Q: How does a binder grip a helical surface where small hydrophobic side chains lie among charged and polar ones? That is the problem posed by this site on a Nocardia tautomerase cis-CaaD-like domain-containing protein.

The target sequence is: MPLWHIYHPADTYSDQDKQDFARDITALYTKFGLPDFYVVVLFREIDESSIYVAGRPARDTVRIVVEHLARHLDDPDMRRRSTQALNAIMEPYTGGRGLHWEFHTYESPRDLWMIAGQFPPDAGSEAEQAWARAGKPLPLSP

The starting binder, a nanobody, is: QVQLQESGGGLVQAGGSLRLSCAASGSITDGDQAGWYRQAPGKQREFVAISYEDIIKYAGSVKGRFTISRDNAKNTVYLQMNSLEPEDTAVYYCNVKKGNYQYWGQGTQVTVSA

Predicted structure:
Amino acid sequence: MPLWHIYHPADTYSDQDKQDFARDITALYTKFGLPDFYVVVLFREIDESSIYVAGRPARDTVRIVVEHLARHLDDPDMRRRSTQALNAIMEPYTGGRGLHWEFHTYESPRDLWMIAGQFPPDAGSEAEQAWARAGKPLPLSP
Amino acid sequence: QVQLQESGGGLVQAGGSLRLSCAASGSITDGDQAGWYRQAPGKQREFVAISYEDIIKYAGSVKGRFTISRDNAKNTVYLQMNSLEPEDTAVYYCNVKKGNYQYWGQGTQVTVSA
Repeated sequence: MPLWHIYHPADTYSDQDKQDFARDITALYTKFGLPDFYVVVLFREIDESSIYVAGRPARDTVRIVVEHLARHLDDPDMRRRSTQALNAIMEPYTGGRGLHWEFHTYESPRDLWMIAGQFPPDAGSEAEQAWARAGKPLPLSP
Repeated sequence: QVQLQESGGGLVQAGGSLRLSCAASGSITDGDQAGWYRQAPGKQREFVAISYEDIIKYAGSVKGRFTISRDNAKNTVYLQMNSLEPEDTAVYYCNVKKGNYQYWGQGTQVTVSA
């Protein structure tokens, strides 16, 4: 469901930072009843010679890409509010540390998404709630 | 268009408490982001706390000791600071993001003596 790519230079985030950041991200989604294993966070260390902003090497720059599978917001005001919520989660680890940073969000259709070889159950269904309680995908039965 | 005025700073002994207030000249709602930042001498401004809707986050160094809150009816943001330590000494700034704009207060000094 949510997939986060956090591109950062070396020495930006300690192991504790990564753990805390990933927990904060996960909590954002699980408070709405999503199974916690839907949330995947990838910290992608980029060599400093490989990051350019404005045509110059960028040492204190973080770039985040968020993919929301099976989520679609048509209303521009709702999209802005969702974006502000993501910004609030990121701020302690980015702007709050004086880093130059930028993020954006993709949305992908539900029918292009599988977990453990299964199309996931409908949002808010009893099957999804069972997955959330189990902390893992369960076989879906007729 | 929004002006922010911090108050409640001062000198306090280690282990003590202070409550900072940030009065806004305009409306603050849960859809507006409110935050506290601080700057110690010779250091860059650092994050302390943020509040946006039901999201509340703290810097690791203050978690469990500081509490951000707000009273939207009074257009006021608070920072309750407990168990203060000398390293909490800094100028504390209120920040509000409303619409496309960001507003800062002028800061209030907090000094924690050993």

A: It has to cover the nonpolar patch while finding partners for the surrounding charges. Here CDR2 lies over the target's Ala85, Ala88 and Ile89, with salt bridges around them. Structures and outcomes alike are computed predictions, not measurements. Numbering is sequential along each chain, without an antibody scheme, and each candidate is compared with the template, the best design so far.

Q: The binder's Glu53 forms a salt bridge with target Arg81. Does Glu53 to Trp weaken binding?

A: Yes, the prediction is far worse, with no reliable binding mode. Losing the charge pair may be responsible, as may the bulk of the indole.

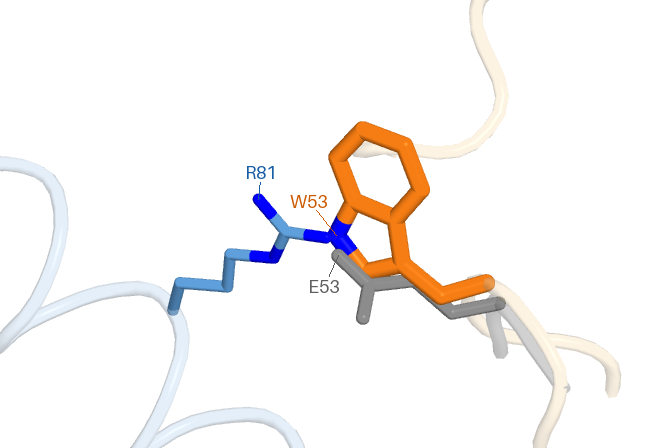
Glu53 to Trp beside target Arg81, with the old side chain gray, the new one orange and target residues blue. The close-ups each come from a single predicted structure, whose polar contacts are dashed; only those that persist from model to model count as bonds in the text.

Q: Binder Tyr52 rests on target Gln84, Ala85 and Ala88, hydrogen bonding to Gln84 and the Arg81 backbone. How does Tyr52 to Val affect complex formation?

A: It is predicted to be strongly disfavoured, and the nanobody's placement becomes uncertain. Valine is probably too short to cover this stretch of helix.

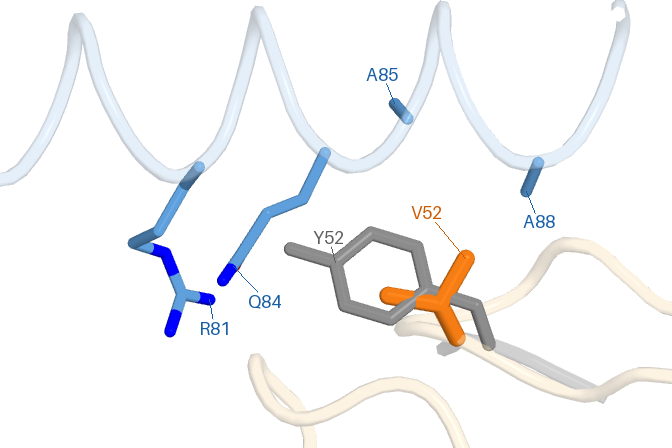
Tyr52 to Val, with target Arg81, Gln84, Ala85 and Ala88.

Q: Binder Ile55 touches target Ala85 and Ile89. Does Ile55 to Trp, together with Tyr52 to Leu at that helix contact, leave binding intact?

A: Yes, predicted binding is essentially untouched, and the template stays. Leu52 keeps only target Ala88, while Trp55 meets target Asp24 and Ile89. The larger residue may compensate for the smaller, though neither is tested alone.

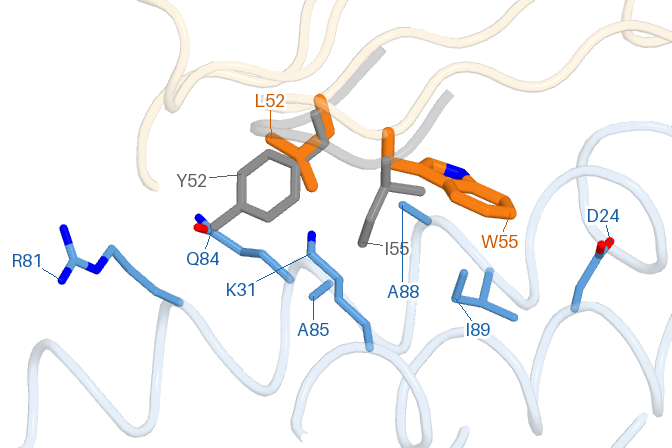
Tyr52 to Leu and Ile55 to Trp, with target residues including Asp24, Ala88 and Ile89.

Q: Binder Ile50 lies against target Ala88 and Glu91. What is the expected effect of Ile50 to His?

A: It is expected to enhance binding, and His50 enters the template. Histidine keeps that packing and adds a hydrogen bond to the target's Ala88 backbone, a likely source of the gain. Nearby, binder Gln33 switches its hydrogen bond from target Asn87 to Glu91.

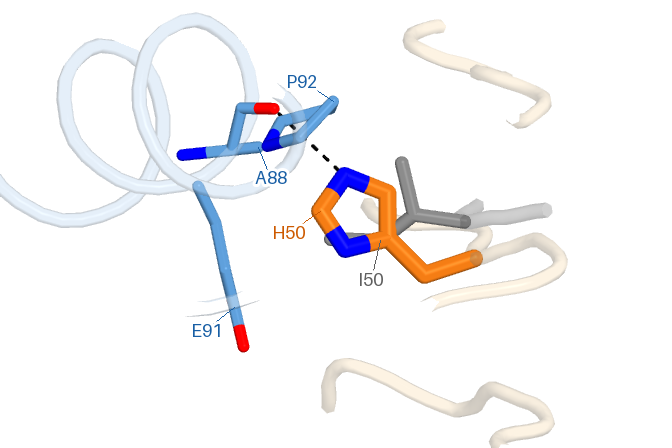
Ile50 to His, with target Ala88, Glu91 and Pro92.

Q: Binder Ile55 now touches target Ala85, Ala88 and Ile89. Would I regret ordering Ile55 to Arg?

A: Probably; predicted binding gets much worse, and no convincing complex emerges. This nonpolar patch presumably offers little to repay stripping water from a charged group.

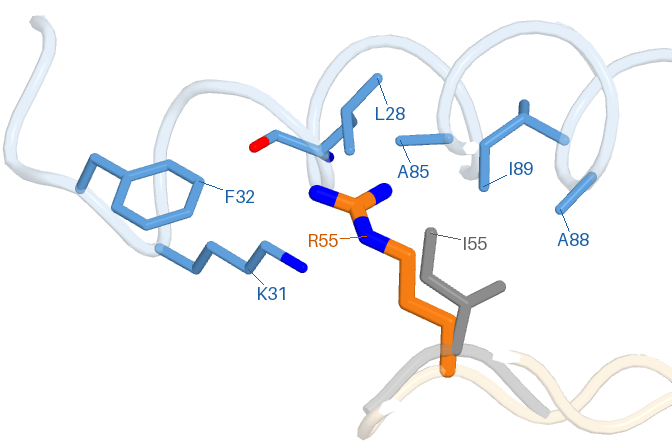
Ile55 to Arg, overlaid on the template's pose, near target Leu28, Ala85, Ala88 and Ile89.

Q: Is Tyr52 to Asp worth pursuing, replacing the binder's ring over target Gln84, Ala85 and Ala88?

A: No, it is predicted to bind far worse, without a dependable pose. A short carboxylate seems a poor cover for alanine methyl groups.

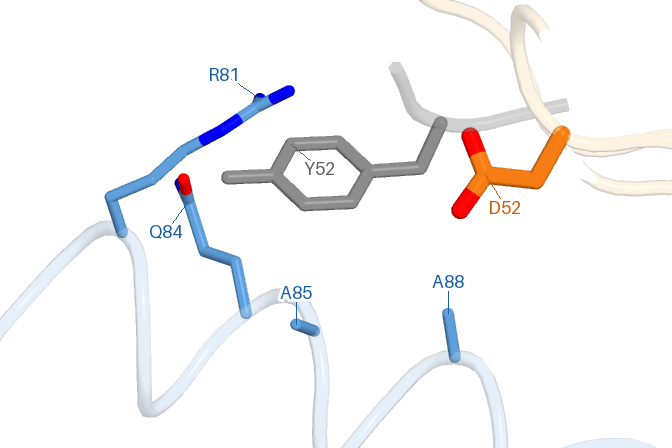
Tyr52 to Asp, with target Arg81, Gln84, Ala85 and Ala88.

Q: At that same contact, does Tyr52 to Met weaken binding?

A: Yes, sharply, in the prediction. Methionine reaches target Gln84 and Ala85 but loses Ala88 and the tyrosine's hydrogen bonds, and binder Ile55 slips off target Ile89. A flexible chain may support the loop less well than the ring.

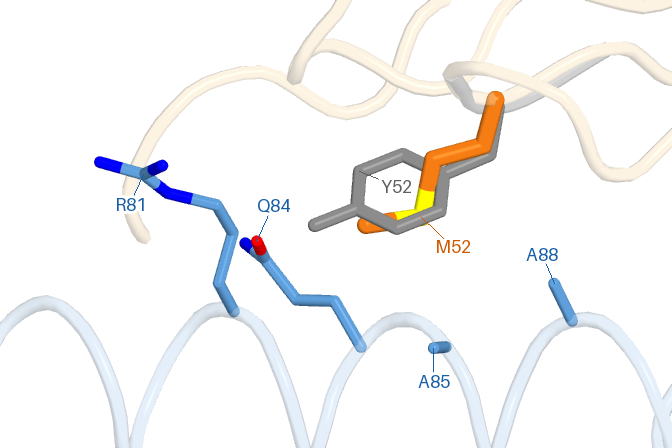
Tyr52 to Met, with target Arg81, Gln84, Ala85 and Ala88.

Q: Binder Gly31 only grazes target Gln84, while Ile55 sits on the nonpolar patch. What do Gly31 to Lys and Ile55 to Val together do to complex formation?

A: It is predicted to be heavily disfavoured, with no trustworthy arrangement of the partners. Valine may fall short of the patch, but the lysine could also contribute.

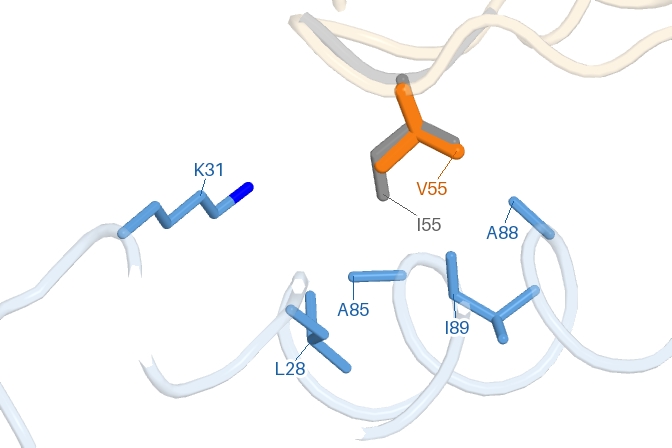
Ile55 to Val, with target Leu28, Lys31, Ala85, Ala88 and Ile89.

Q: Binder Gly31 and Tyr52 both border target Gln84. Does Gly31 to Arg with Tyr52 to Phe leave binding intact?

A: Yes, and predicted binding improves, so both join the template. Phe52 covers target Gln84, Ala85 and Ala88 without the hydroxyl's hydrogen bonds, and binder His50 gains target Pro92. Arg31 sits near the like-charged target Arg81, so the contacts don't clearly explain the gain, and neither substitution can take sole credit.

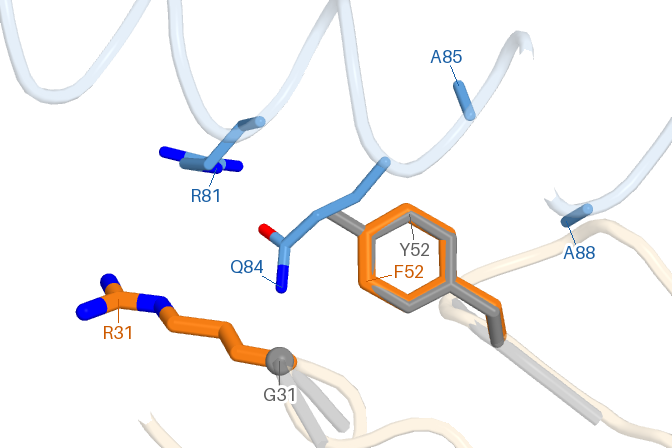
Tyr52 to Phe and Gly31 to Arg, with target Arg81, Gln84, Ala85 and Ala88.

Q: Binder Lys57 pairs with target Asp24 and touches Pro92, while binder Gln102 has no lasting contact. What should I expect from Lys57 to Met with Gln102 to Glu?

A: They are expected to enhance binding, and both are carried forward. Met57 lies against target Asp24, Ile89 and Pro92, while Glu102 still has no steady partner. Wider nonpolar packing may outweigh losing the salt bridge and binder Asn100's hydrogen bond to target Arg80, though Glu102 could matter too.

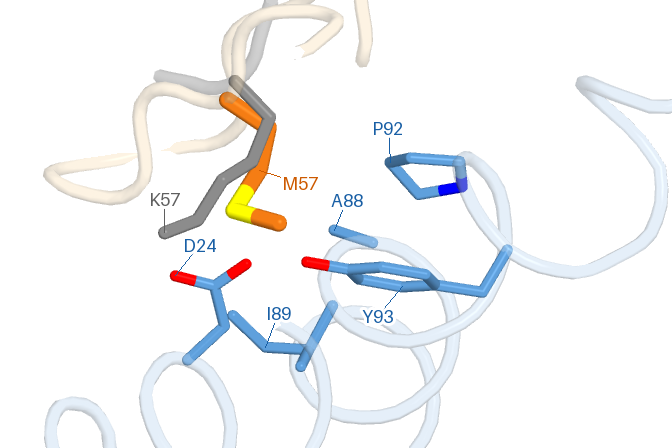
Lys57 to Met, with target Asp24, Ala88, Ile89, Pro92 and Tyr93.

Q: In this template, binder Arg31 forms a salt bridge with target Asp77 and leans on Arg81, and binder Gln33 hydrogen bonds to target Glu91. Would I regret ordering Arg31 to Lys with Gln33 to Trp?

A: Probably; modelled binding gets far worse. Trp33 touches target Asn87, Ala88 and Glu91, but the hydrogen bond and the Asp77 bridge disappear, as does a bridge from binder Lys97 to Glu91. Added packing apparently cannot replace those polar pairings.

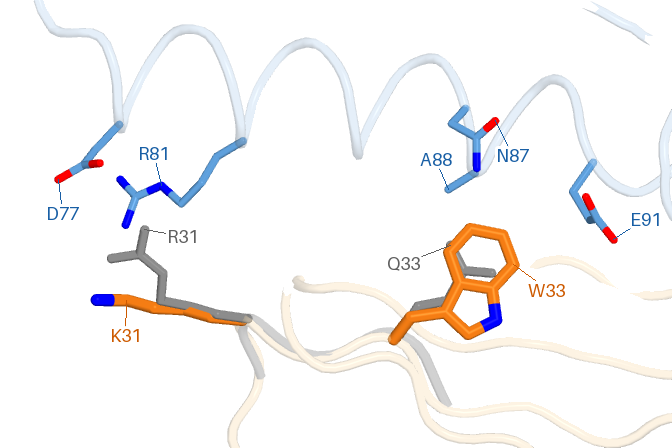
Gln33 to Trp and Arg31 to Lys, with target Asp77, Arg81, Asn87, Ala88 and Glu91.

Q: Binder Gly99 just brushes target Gln84. Is Gly99 to His worth pursuing with Gln33 to Tyr, again replacing a partner of target Glu91?

A: No, this candidate is predicted to bind much worse. Tyr33 hydrogen bonds to target Asn87 and the Gln84 backbone, while His99 finds no stable contact. Giving up the bond to Glu91 may be costly, as may losing glycine's flexibility.

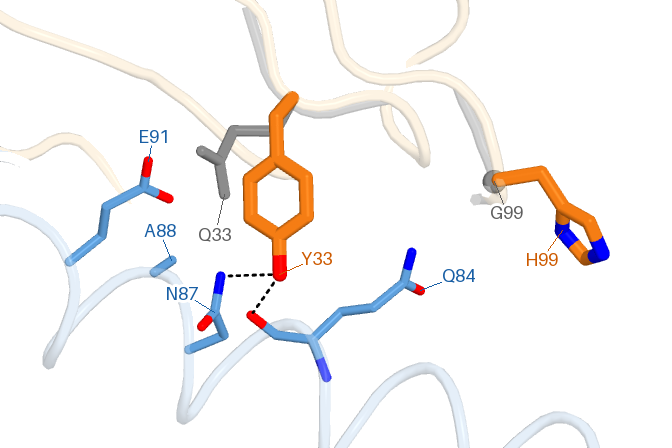
Gln33 to Tyr and Gly99 to His, with target Gln84, Asn87, Ala88 and Glu91.

Q: Binder Arg31 pairs with target Asp77, and binder Phe52 covers target Gln84 and Ala85. Does Arg31 to Leu with Phe52 to Met weaken binding?

A: Yes, the predicted loss is large. Leu31 no longer engages the target, although Met52 touches target Gln84, Ala85 and Ala88. The missing salt bridge is a plausible cause, but methionine at 52 also fares badly alone.

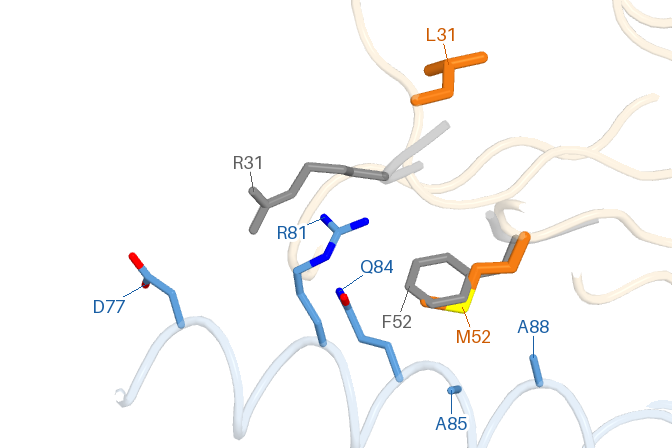
Phe52 to Met and Arg31 to Leu, with target Asp77, Arg81, Gln84, Ala85 and Ala88.

Q: Binder Ile55 currently nestles against target Leu28, Ala85 and Ile89. What is the prediction for complex formation with Ile55 to Ala?

A: It is predicted to be greatly disfavoured. Alanine loses those contacts, and binder Glu53 loses its bridge to target Arg81. Isoleucine probably both fills this space and helps position the loop.

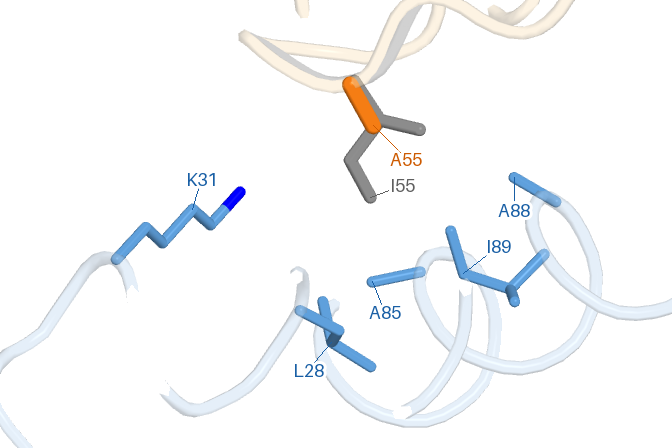
Ile55 to Ala, with target Leu28, Lys31, Ala85, Ala88 and Ile89.

Q: Binder Asp54 and Lys97 form salt bridges with target Lys31 and Glu91, respectively. Does Asp54 to Leu with Lys97 to Ala leave binding intact?

A: No, it severely impairs predicted binding and leaves the docking uncertain. The charge pairs likely matter, though their separate contributions are unknown.

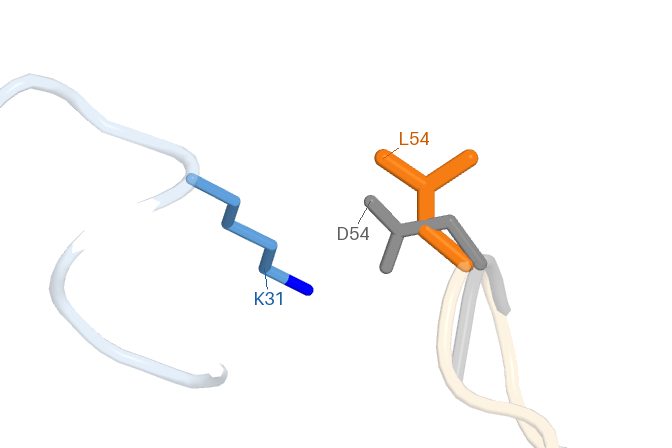
Asp54 to Leu, overlaid on the template's pose, beside target Lys31.

Q: Binder Met57 touches target Asp24, Ile89 and Pro92. What is the expected effect of Met57 to Phe?

A: It is expected to diminish binding greatly. Phenylalanine keeps those neighbours and adds target Ala88, so the contacts don't explain the drop. A rigid ring may simply fit less comfortably.

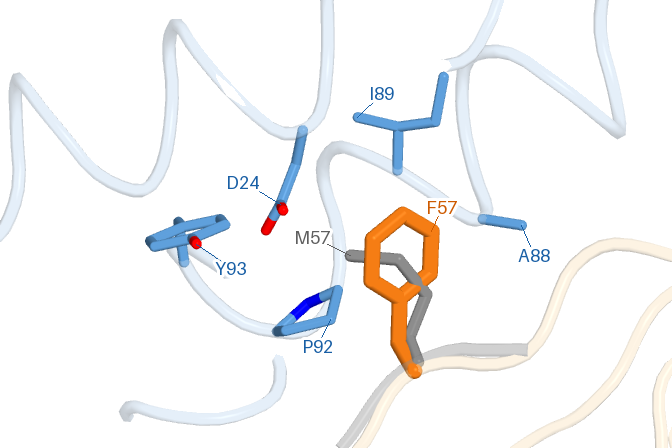
Met57 to Phe, with target Asp24, Ala88, Ile89, Pro92 and Tyr93.

Q: Binder His50 bonds to the target's Ala88 backbone and touches Pro92 and Glu91, the partner of binder Lys97. Would I regret ordering His50 to Arg with Lys97 to Tyr?

A: Probably; computed binding is much worse, with no credible bound geometry. Either substitution could disrupt the polar network around target Glu91.

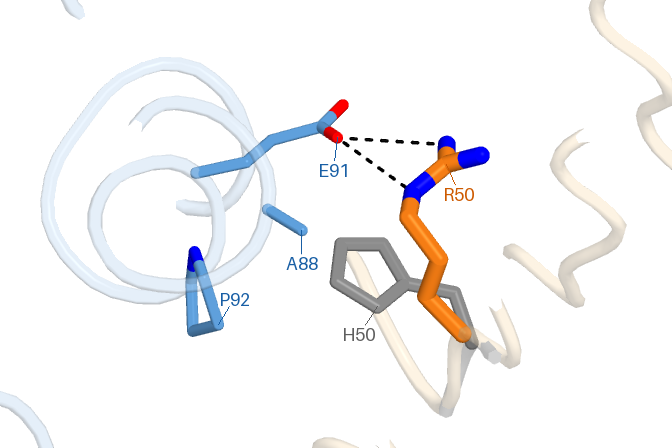
His50 to Arg, with target Ala88, Glu91 and Pro92.

Q: Binder Gln33 bonds to target Glu91, and binder Phe52 rests on target Gln84 and Ala85. Is Gln33 to Met with Phe52 to Tyr worth pursuing?

A: No, it is predicted to bind worse. Tyr52 regains hydrogen bonds to target Gln84 and the Arg81 backbone, but Met33 only touches target Ala88. The lost bond to Glu91 is again a suspect, though no candidate isolates it.

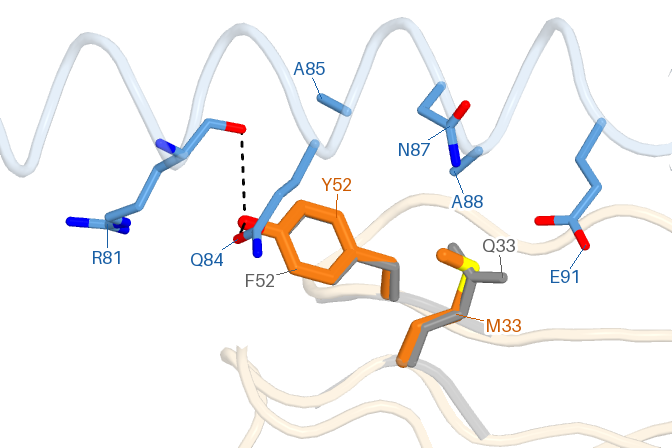
Phe52 to Tyr and Gln33 to Met, with target residues including Arg81, Gln84, Ala88 and Glu91.

Q: Which design comes out best overall?

A: The template carrying Gly31 to Arg, Ile50 to His, Tyr52 to Phe, Lys57 to Met and Gln102 to Glu. It is predicted to bind far better than the start, with a confidently modelled interface.

Its sequence is: QVQLQESGGGLVQAGGSLRLSCAASGSITDRDQAGWYRQAPGKQREFVAHSFEDIIMYAGSVKGRFTISRDNAKNTVYLQMNSLEPEDTAVYYCNVKKGNYEYWGQGTQVTVSA

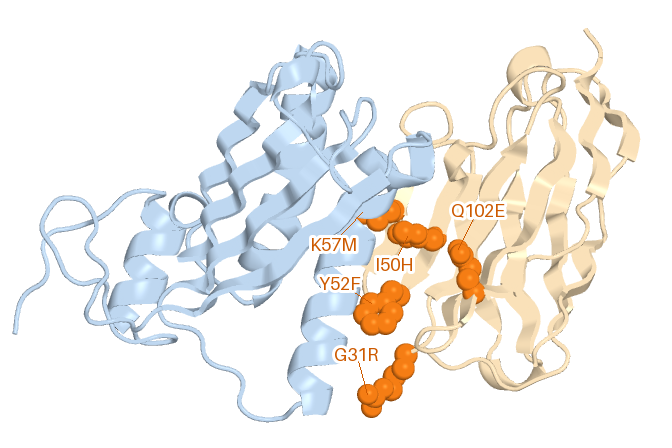
The whole final complex, with the target pale blue, the binder pale orange and side chains that differ from the start as orange spheres.

Q: What does this target want from a binder?

A: The predictions favour closely fitted nonpolar side chains in CDR2. That means an aromatic ring at 52 over target Gln84 and Ala85, isoleucine at 55 against target Leu28, Ala85 and Ile89, and flexible methionine at 57 by target Ile89 and Pro92. Histidine at 50 combines packing with a backbone hydrogen bond, and is the only gain traced to a single substitution. The binder's framework Phe47 extends the packing to target Pro92 and Gly96.

Around that core, they favour complementary polar partners: binder Arg31 for target Asp77, binder Glu53 for target Arg81, binder Asp54 for target Lys31, and binder Gln33, Tyr37 and Lys97 for target Glu91. Much of that evidence comes from paired substitutions, and the framework contacts are untested.

They argue against small or charged residues at 52 and 55, methionine at 52, phenylalanine at 57, and trading polar partners for hydrophobic bulk. Leucine at 52 with tryptophan at 55 is tolerated, so the core allows some repacking, but touching more of the target does not by itself improve predicted binding.